Antibody Fv designs against ribonuclease VapC

A phenylalanine on a helix near the N-terminus marked the binding site on the target, ribonuclease VapC from Gammaproteobacteria. It belonged to a hydrophobic patch bordered by polar and charged side chains. All structures and changes in binding described here came from a computer model that assessed predicted interfaces, not from measurement.

Target sequence: MLDTNIVSYFFRKNETVLAKLNAISLENLCISSITAAELIYGAEKRKNAKLSEMVALFLASMEIYDWNYVVAQRYGKLRAELEKSGNVMGNLDLMIAAHALSQNCILVTNDNAFQMIQNLNIENWTLMK

Starting Fv: VH: EVQLQQSGAELVKPGASVKLSCTASGFRLVLFYIHWVKQRPEQGLEWIGRIYALEGDIKYDPKFQGKATITADTSSNSAYLQLSSLTSEDTAVYYCSRSLIKSELKYWGQGTLVTVSA VL: DIQMTQSPSSLSASLGGKVTITCKASQDIKKNLAWYQHKPGKGPRLLIHYASTLEPGIPSRFSGSGSGRDYSFSISNLEPEDIATYYCLQSYSGLTFGGGTKLEIK

Predicted starting complex, target first:
């Protein structure tokens, strides 16, 4: 499951992100509808026809999972656990983390904040590992 | 599995046009560069051009400008090569290939033979 | 744009031997050179990129070297499966194949 920053790195042709993408079948790639919303917002905000078409083509090529009631149940538990331990994360990031856990997906991100979430499998495709 | 499936052999007359197809499986074509390469028995391999459909980026070798037209159809996950005003010089095997960036043509189709004969 | 001169156009060599193929660019291509193997009925196979970097799964008896305008490719310990036509490809500005080298084994 790719986050918005990783998709942005792909659009800018980051070499390590491209290498990782080239090595994996696209049947194994997905994004949250939350990530789709962020990409669409970014395109609408810039009012650039080329960017809007590029985002639309990208989204049409991806498996997009709906953020639904089952994910909401996971999110509520996760947020309560994190607040009890004094940890703070942005709401959209936490929604994406809950979605990755609910779908049993690896979350692909360059944000170290996701490491605070137990049982979340994370990969950072911006690193040369 | 990453595969590029090309259309079948063509026998065509001089002056006609032909449109060759290259269909991707195991990946979304729109996210990669698709190249076309001509192979004549006596002249070896020649790069015709490439398309990156995500950005609408199309580039041709100058020798093929006006001869070749490269397009893609994201809904059918396919790229196309159209050759116009065919002559005997266009008799060749035509390959499509995928690259991650503008170079490193790692995945190739099986080739399509085009024969131009009176 | 960039022209590639590949030599020789054909080679004949014995099993277990070594061959060397060269490509010369019309200008400095800063190691943006790849080597391909092509057998009839199949698409070309990428062997080496960036002048000297061996592709995963390619035997170490294949090697490449060079910089600037002058590049070479060698196959040691020749095997029957090495019968093919070999091409260099520059990718510094546009894409240009060399003329090819047809390798035959006695």
């Amino acid at each position: 499951m790719l986050d918005t920053n990783i998709v942005s790195y792909f659009f800018r042709k980051n070499e390590t992100v491209l290498a990782k993408l080239n090595a994996i079948s696209l049947e194994n790639l997905c994004i949250s509808s939350i990530t789709a919303a962020e990409l669409i917002y970014g395109a609408e905000k810039r009012k650039n026809a080329k960017l809007s078409e590029m985002v639309a083509l990208f989204l049409a090529s991806m498996e997009i999972y709906d953020w639904n009631y089952v994910v909401a149940q996971r999110y509520g538990k996760l947020r309560a656990e994190l607040e009890k331990s004094g940890n703070v994360m942005g709401n959209l990031d936490l929604m994406i983390a809950a979605h990755a856990l609910s779908q049993n997906c690896i979350l692909v991100t360059n944000d170290n904040a996701f490491q605070m979430i137990q049982n979340l499998n994370i990969e950072n495709w911006t690193l040369m590992k | 599995e990453v595969q590029l499936q090309q259309s079948g052999a063509e026998l065509v007359k001089p002056g006609a046009s032909v449109k060759l197809s290259c269909t991707a499986s195991g990946f979304r074509l729109v996210l990669f560069y698709i190249h076309w390469v001509k192979q004549r028995p006596e002249q070896g391999l020649e790069w015709i051009g490439r398309i990156y459909a995500l950005e609408g980026d199309i580039k041709y070798d100058p020798k093929f400008q006006g001869k070749a037209t490269i397009t893609a159809d994201t809904s059918s996950n396919s790229a196309y090569l159209q050759l116009s005003s065919l002559t005997s010089e266009d008799t060749a095997v035509y390959y499509c290939s995928r690259s991650l960036i503008k170079s490193e043509l790692k995945y190739w189709g099986q080739g399509t033979l085009v024969t131009v004969s009176a | 744009d960039i022209q590639m001169t590949q030599s020789p156009s054909s080679l004949s060599a014995s099993l277990g031997g070594k061959v060397t193929i060269t490509c010369k660019a019309s200008q400095d291509i800063k190691k943006n050179l790849a080597w391909y193997q092509h057998k009839p009925g199949k698409g070309p196979r990428l062997l080496i990129h960036y002048a000297s970097t061996l592709e995963p799964g390619i035997p170490s008896r294949f090697s490449g070297s060079g910089s600037g305008r002058d590049y070479s490719f060698s196959i040691s310990n020749l095997e029957p499966e090495d019968i093919a036509t070999y091409y260099c490809l520059q990718s510094y500005s546009g894409l240009t194949f060399g003329g090819g080298t047809k390798l035959e084994i006695k």

HC and LC denote the binder's heavy and light chains, each numbered sequentially rather than by an antibody scheme.

In the starting model, HC Leu54 in CDR-H2 lay against target Phe10, Phe11, Met54, Leu57 and Phe58, while HC Glu55 formed a salt bridge with target Lys13. In CDR-H1, HC Arg28 met target Leu26 and Ser61, HC Val30 met target Leu57, and HC Leu31 rested on target Phe10 and Phe58. In CDR-H3, HC Arg98 hydrogen-bonded to target Asn22, and HC Leu100 contacted target Leu18 and Asn22. This Fv was the first running best.

Design 1. With HC p.Leu31Ile/p.Tyr33Ser/p.Leu100His, computed binding went down, and the starting Fv was kept. Both leucines had contacted hydrophobic target side chains, whereas HC Tyr33 had only grazed target Lys13. The variant could not be placed reliably, so its contacts were unknown. A polar histidine may have suited target Leu18 poorly, or the branching of isoleucine may have disturbed the fit against the target phenylalanines, but the effects could not be separated.

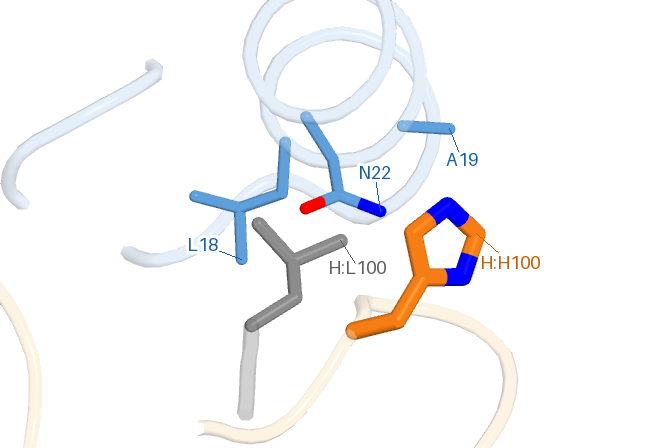
HC p.Leu100His is overlaid on the earlier pose beside target Leu18, Ala19 and Asn22, with the old side chain gray, the new one orange and target residues blue. Only one of the repeated predictions is pictured each time, with dashes for its possible hydrogen bonds; the description keeps to bonds found in a majority of the models.

Design 2. HC p.Lys106Arg in CDR-H3 was inferior to the running best by the score and was dropped. The lysine had made no lasting contact with the target, and the arginine variant had no dependable binding geometry. The mutation preserved the positive charge, and the contacts did not explain the decline.

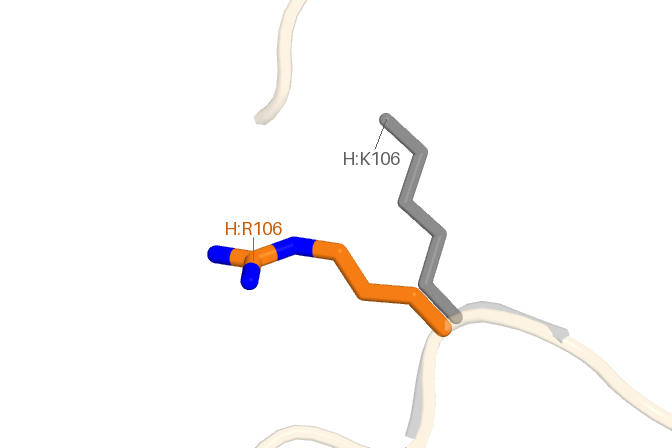
HC p.Lys106Arg is shown with no target residue near enough to be drawn.

Design 3. The CDR-H3 pair HC p.Ser103Thr/p.Tyr107Trp was predicted to be damaging, leaving the running best unchanged. HC Ser103 had lacked a stable target partner, and HC Tyr107 had only brushed target Asn22. Both replacements added bulk at the edge of the interface, but with the new pose uncertain, no cause could be assigned.

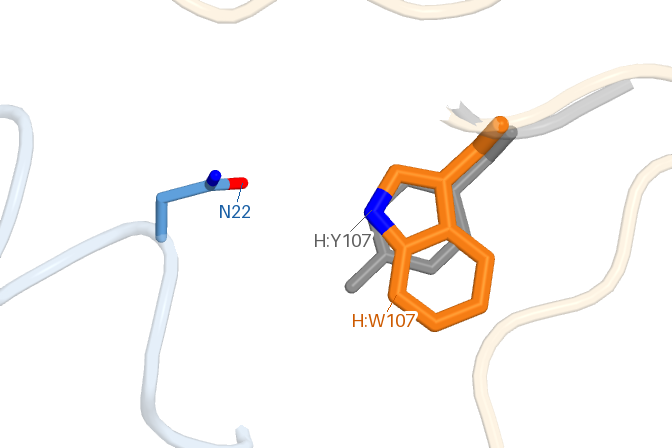
HC p.Tyr107Trp is shown next to target Asn22.

Design 4. Computed binding went up with HC p.Tyr33Glu/p.Ile101Tyr/p.Tyr107Trp, which became the running best. In CDR-H3, HC Ile101 had made no persistent contact, but the tyrosine reached target Glu15, Leu18 and Ala19. HC Glu33 lost the faint contact with target Lys13, HC Trp107 still only skimmed target Asn22, and HC Leu31 gained a contact with target Ser61. A broad aromatic ring covering more of the helix was a plausible source of the gain, although none of these mutations was tested alone.

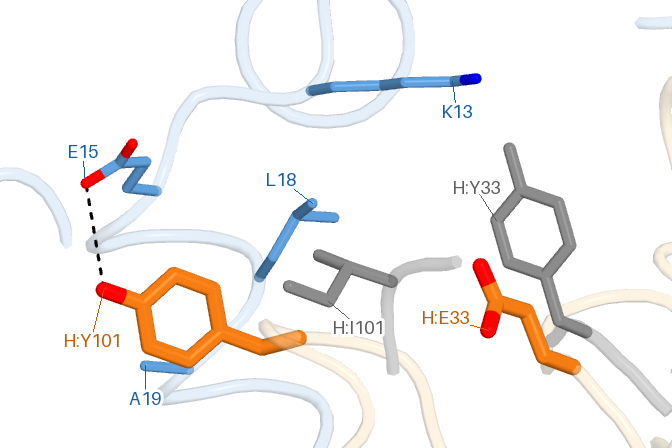
HC p.Ile101Tyr/p.Tyr33Glu is shown with target Lys13, Glu15, Leu18 and Ala19.

Design 5. HC p.Phe32Gln/p.Leu100Tyr was predicted to be severely damaging and was discarded. In the running best, HC Phe32 of CDR-H1 lay against target Leu21 and Leu26. HC Leu100 nestled among target Phe10, Leu18, Leu21 and Asn22, and its backbone hydrogen-bonded to that asparagine. No trustworthy pose emerged for the variant. Glutamine probably covered the leucines poorly, and tyrosine may have been too large for the space at HC position 100; either could have caused the loss.

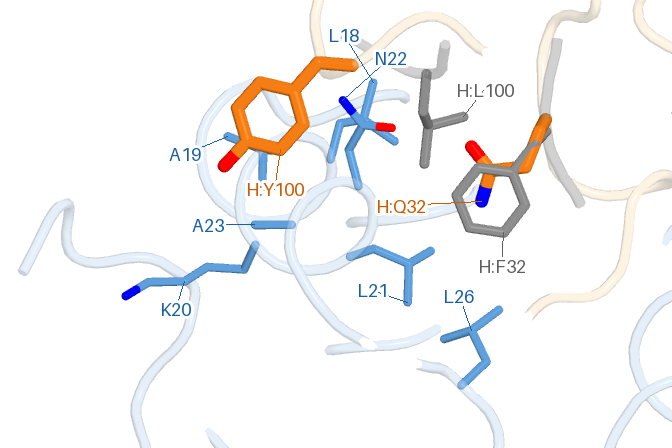
HC p.Phe32Gln/p.Leu100Tyr is overlaid on the earlier pose, with target Leu18 through Ala23 and Leu26.

Design 6. Computed binding went down with HC p.Arg28Lys/p.Trp107Glu, so design 4 stayed the running best. HC Lys28 kept the arginine's contact with target Ser61 and added target Leu26, while HC Glu107 lost the light touch on target Asn22. Elsewhere, HC Tyr52 gained target Lys13 and HC Leu54 gained target Leu57, but HC Leu100 lost target Leu21 and HC Tyr101 lost target Leu18. Looser hydrophobic packing by CDR-H3 may have outweighed the additions.

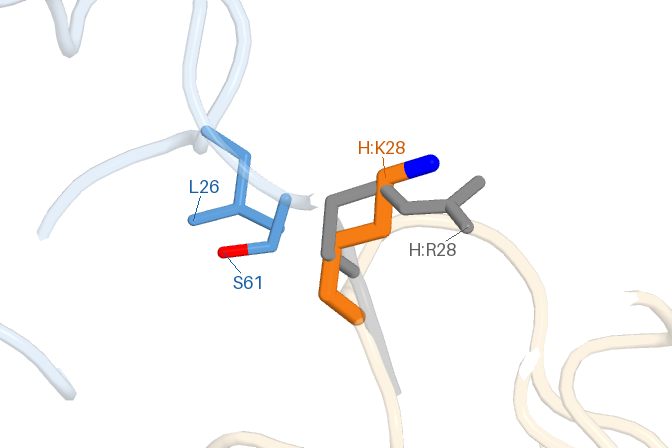
HC p.Arg28Lys is shown beside target Leu26 and Ser61.

Design 7. HC p.Arg98Gln/p.Tyr101Glu/p.Lys102Gln was far inferior by the score and was not kept. HC Arg98 had hydrogen-bonded to the backbone of target Asn22, HC Tyr101 had covered target Glu15, Leu18 and Ala19, and HC Lys102 had just reached target Glu15. The model could not settle on a new pose. Together the mutations removed a ring and two positive charges from CDR-H3 and added a negative one, plausibly a poor match for a helix presenting leucine and glutamate.

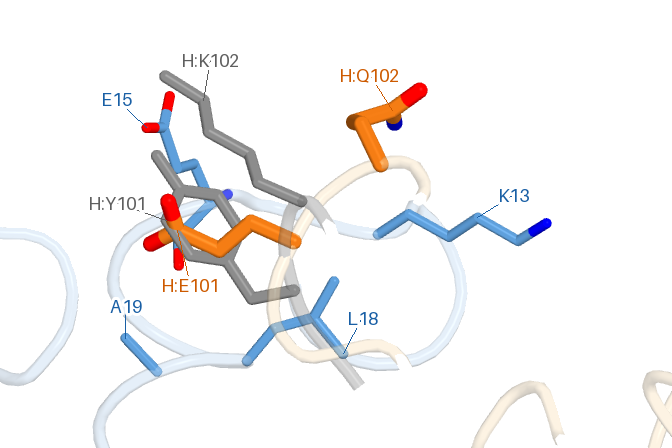
HC p.Tyr101Glu/p.Lys102Gln is shown with target Lys13, Glu15, Leu18 and Ala19.

Design 8. With HC p.Leu54Arg, computed binding went down sharply, and the leucine was retained. In the running best it sat against target Phe10 and Met54, whereas the arginine variant could not be positioned with confidence. Here the loss belonged to a single mutation. The likely reason was the cost of burying a long, charged side chain in a hydrophobic patch.

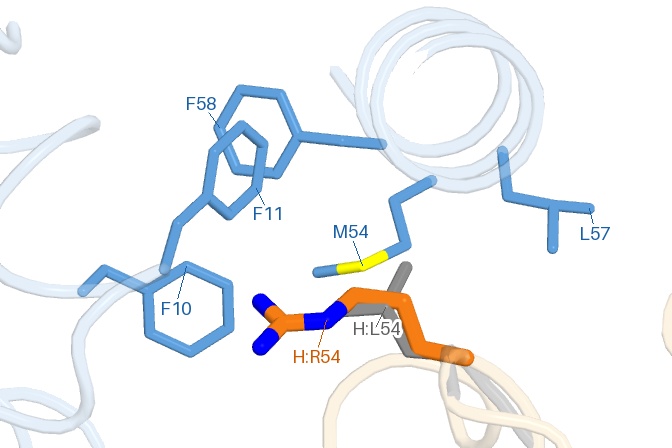
HC p.Leu54Arg is overlaid on the earlier pose among target Phe10, Phe11, Met54, Leu57 and Phe58.

Design 9. HC p.Leu29Val/p.Ser103Thr was predicted to be advantageous, and both mutations entered the running best. Unlike the serine, HC Thr103 rested against target Asn22 and hydrogen-bonded to it. Neither residue at HC position 29 engaged the target steadily, but nearby HC Gly26 gained a backbone-to-backbone hydrogen bond with target Leu26, while HC Phe32 lost contact with that leucine. Threonine's added methyl group or a shift in CDR-H1 could have helped. The same threonine had appeared in the inferior design 3, so it did not guarantee a gain.

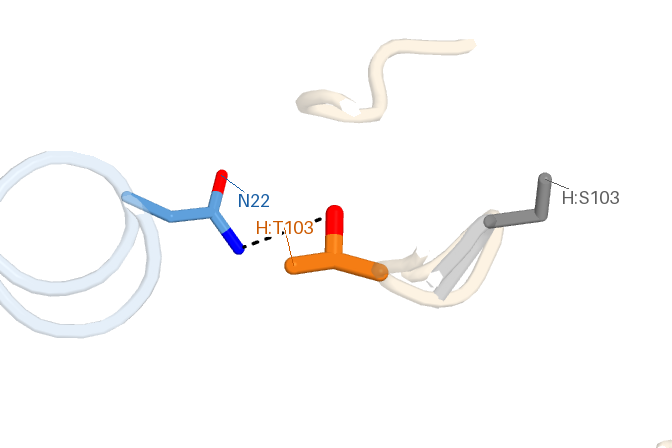
HC p.Ser103Thr is shown beside target Asn22.

Design 10. By the score, HC p.Leu31Arg/p.Trp107Phe was inferior, and design 9 remained the running best. HC Arg31 kept the leucine's contacts with target Phe58 and Ser61, added target Met62, and hydrogen-bonded to the backbone and side chain of target Ser61, but it gave up target Phe10. HC Trp107 had by now settled against target Asn22, which the phenylalanine only grazed. HC Glu55 also lost target Met54, and HC Leu100 lost target Leu21. The new hydrogen bonds apparently did not repay the lost packing.

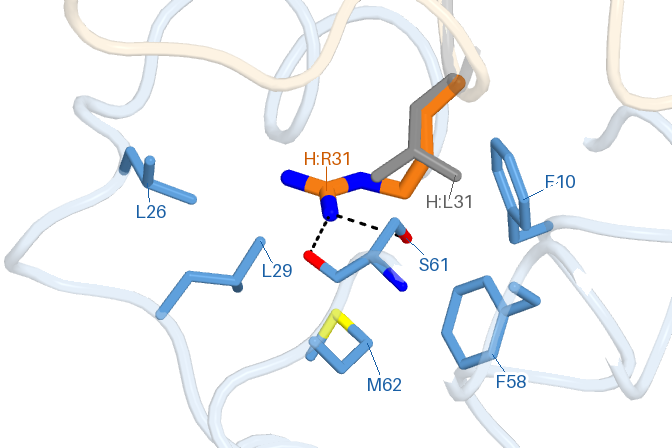
HC p.Leu31Arg is shown with target Phe10, Leu26, Leu29, Phe58, Ser61 and Met62.

Design 11. With HC p.Tyr101Phe, computed binding went up, giving a new running best. Both rings contacted target Lys13 and Leu18, and the neighbouring HC Lys102 gained packing against target Glu15. Since only a hydroxyl was removed, that group may have been costly to desolvate or may have hindered the approach of HC Lys102.

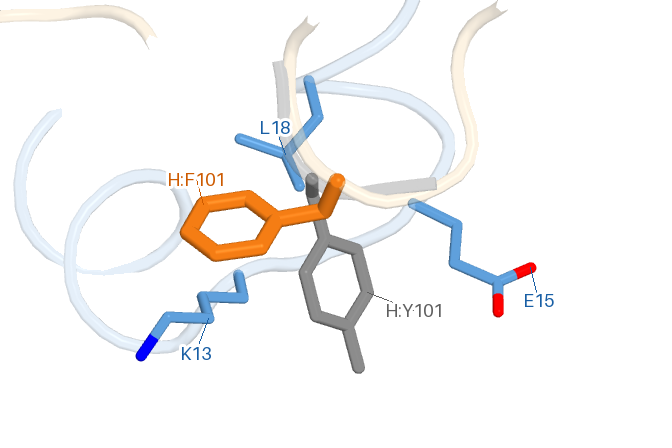
HC p.Tyr101Phe is shown with target Lys13, Glu15 and Leu18.

Design 12. HC p.Lys106Arg/LC p.Asn32Lys was predicted to be tolerated, about level with the running best, which it did not replace. Neither original residue had held a steady contact. HC Arg106 now touched target Ala23, and LC Lys32 in CDR-L1 formed a salt bridge with target Glu15, while HC Lys102 lost its own bridge to that glutamate. HC Val2 gained packing and a backbone hydrogen bond with target Ser25, and HC Phe32 reached target Glu27, but HC Gly26 and Arg28 both let go of target Leu26. The gains and losses seemed to cancel.

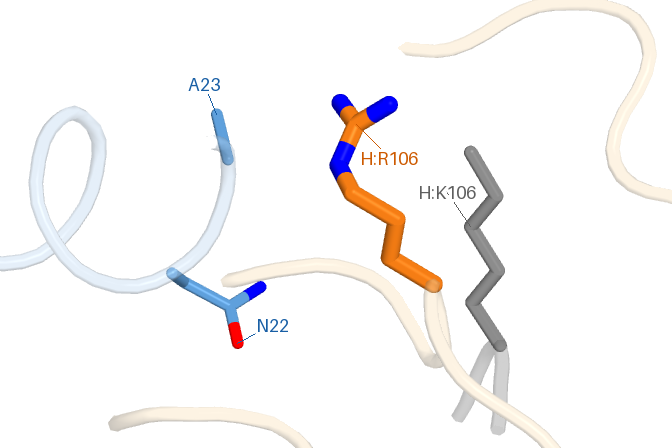
HC p.Lys106Arg is shown near target Asn22 and Ala23.

Design 13. HC p.Phe101Tyr/HC p.Lys106Arg/LC p.Asn32Lys was inferior by the score and was set aside. HC Tyr101 kept the ring's contacts with target Lys13 and Leu18, HC Arg106 again met target Ala23, and LC Lys32 again took over the bridge to target Glu15 from HC Lys102. HC Glu1, Val2 and Arg98 gained contacts, while HC Arg28 lost target Leu26. Only the tyrosine distinguished this design from design 12, which supported the preference for phenylalanine, although the ring's own contacts did not explain it.

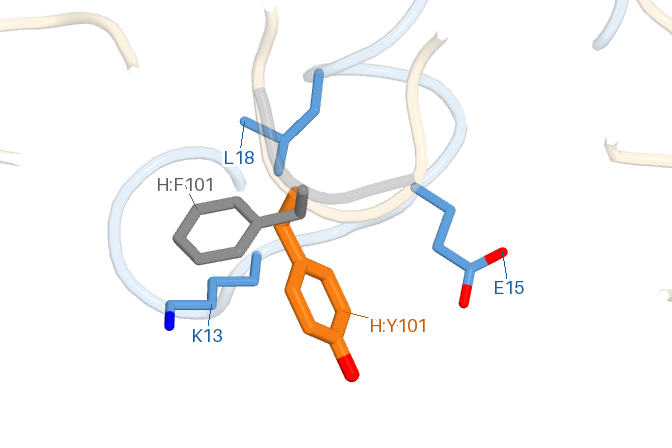
HC p.Phe101Tyr is shown with target Lys13, Glu15 and Leu18.

Design 14. Computed binding went down steeply with HC p.Leu54Met/p.Arg98Tyr/p.Ser99Arg, and the running best stood. HC Leu54 had fitted against target Phe10, Phe11, Met54, Leu57 and Phe58. HC Arg98 had hydrogen-bonded to both the backbone and side chain of target Asn22, which HC Ser99 scarcely reached. The variant's placement was unreliable. Lost hydrogen bonds, crowding by the new arginine and the greater flexibility of methionine were all possible causes.

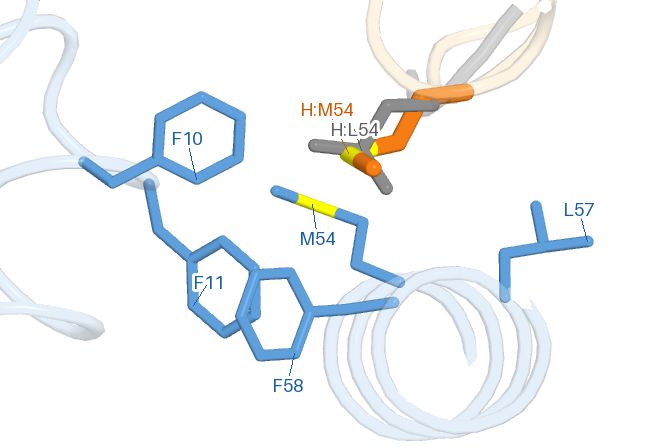
HC p.Leu54Met is shown among target Phe10, Phe11, Met54, Leu57 and Phe58.

Design 15. HC p.Thr103Leu left computed binding essentially unchanged and was not carried forward. The leucine kept the threonine's contact with target Asn22 and extended to target Leu18, but HC Leu100 lost target Leu21 and HC Lys102 lost its packing against target Glu15. The larger side chain appeared to gain contact at its neighbours' expense.

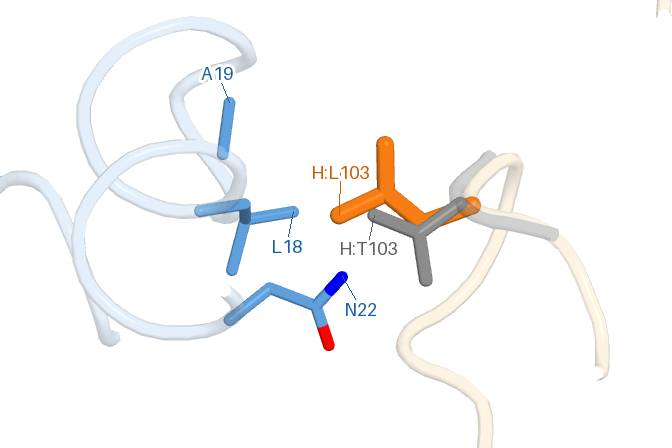
HC p.Thr103Leu is shown with target Leu18, Ala19 and Asn22.

The best design overall was design 11, carrying HC p.Leu29Val/p.Tyr33Glu/p.Ile101Phe/p.Ser103Thr/p.Tyr107Trp and an unchanged LC. It was far superior to the starting Fv by the score, and its interface was predicted with confidence.

Final Fv: VH: EVQLQQSGAELVKPGASVKLSCTASGFRVVLFEIHWVKQRPEQGLEWIGRIYALEGDIKYDPKFQGKATITADTSSNSAYLQLSSLTSEDTAVYYCSRSLFKTELKWWGQGTLVTVSA VL: DIQMTQSPSSLSASLGGKVTITCKASQDIKKNLAWYQHKPGKGPRLLIHYASTLEPGIPSRFSGSGSGRDYSFSISNLEPEDIATYYCLQSYSGLTFGGGTKLEIK

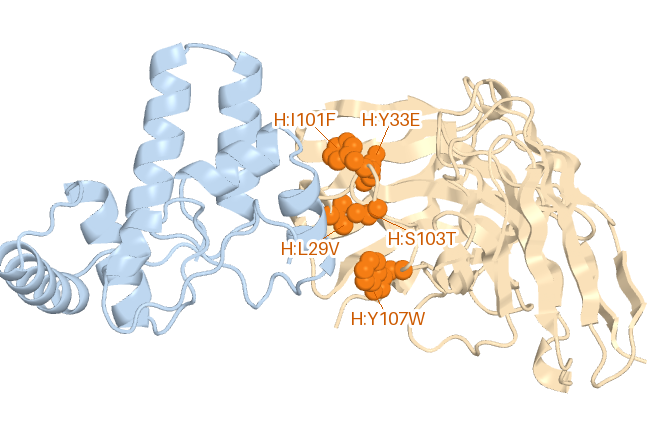
The final complex is shown with the target pale blue, the binder pale orange and the side chains that differ from the start as orange spheres.

The predictions favored a binder that covered the patch around target Phe10 and Phe58 with nonpolar side chains, namely HC Val30, Leu31 and Leu54, and met target Leu18 and Leu21 with HC Phe32 and Leu100. At HC position 101 they favored an aromatic ring, with phenylalanine ahead of tyrosine. Polar partners lined the rim: HC Arg98 hydrogen-bonded to target Asn22, the HC Gly26 backbone paired with that of target Leu26, and HC Glu55 and Lys102 formed salt bridges with target Lys13 and Glu15, respectively. HC position 103 accepted threonine or leucine.

The clearest thing to avoid was arginine at HC position 54. On the weaker evidence of combined mutations, the predictions also disfavored polar or charged replacements at HC positions 31, 32 and 100, an acid at HC position 101, and the loss of HC Arg98. New contacts at the rim often brought no predicted benefit when existing ones were lost in exchange.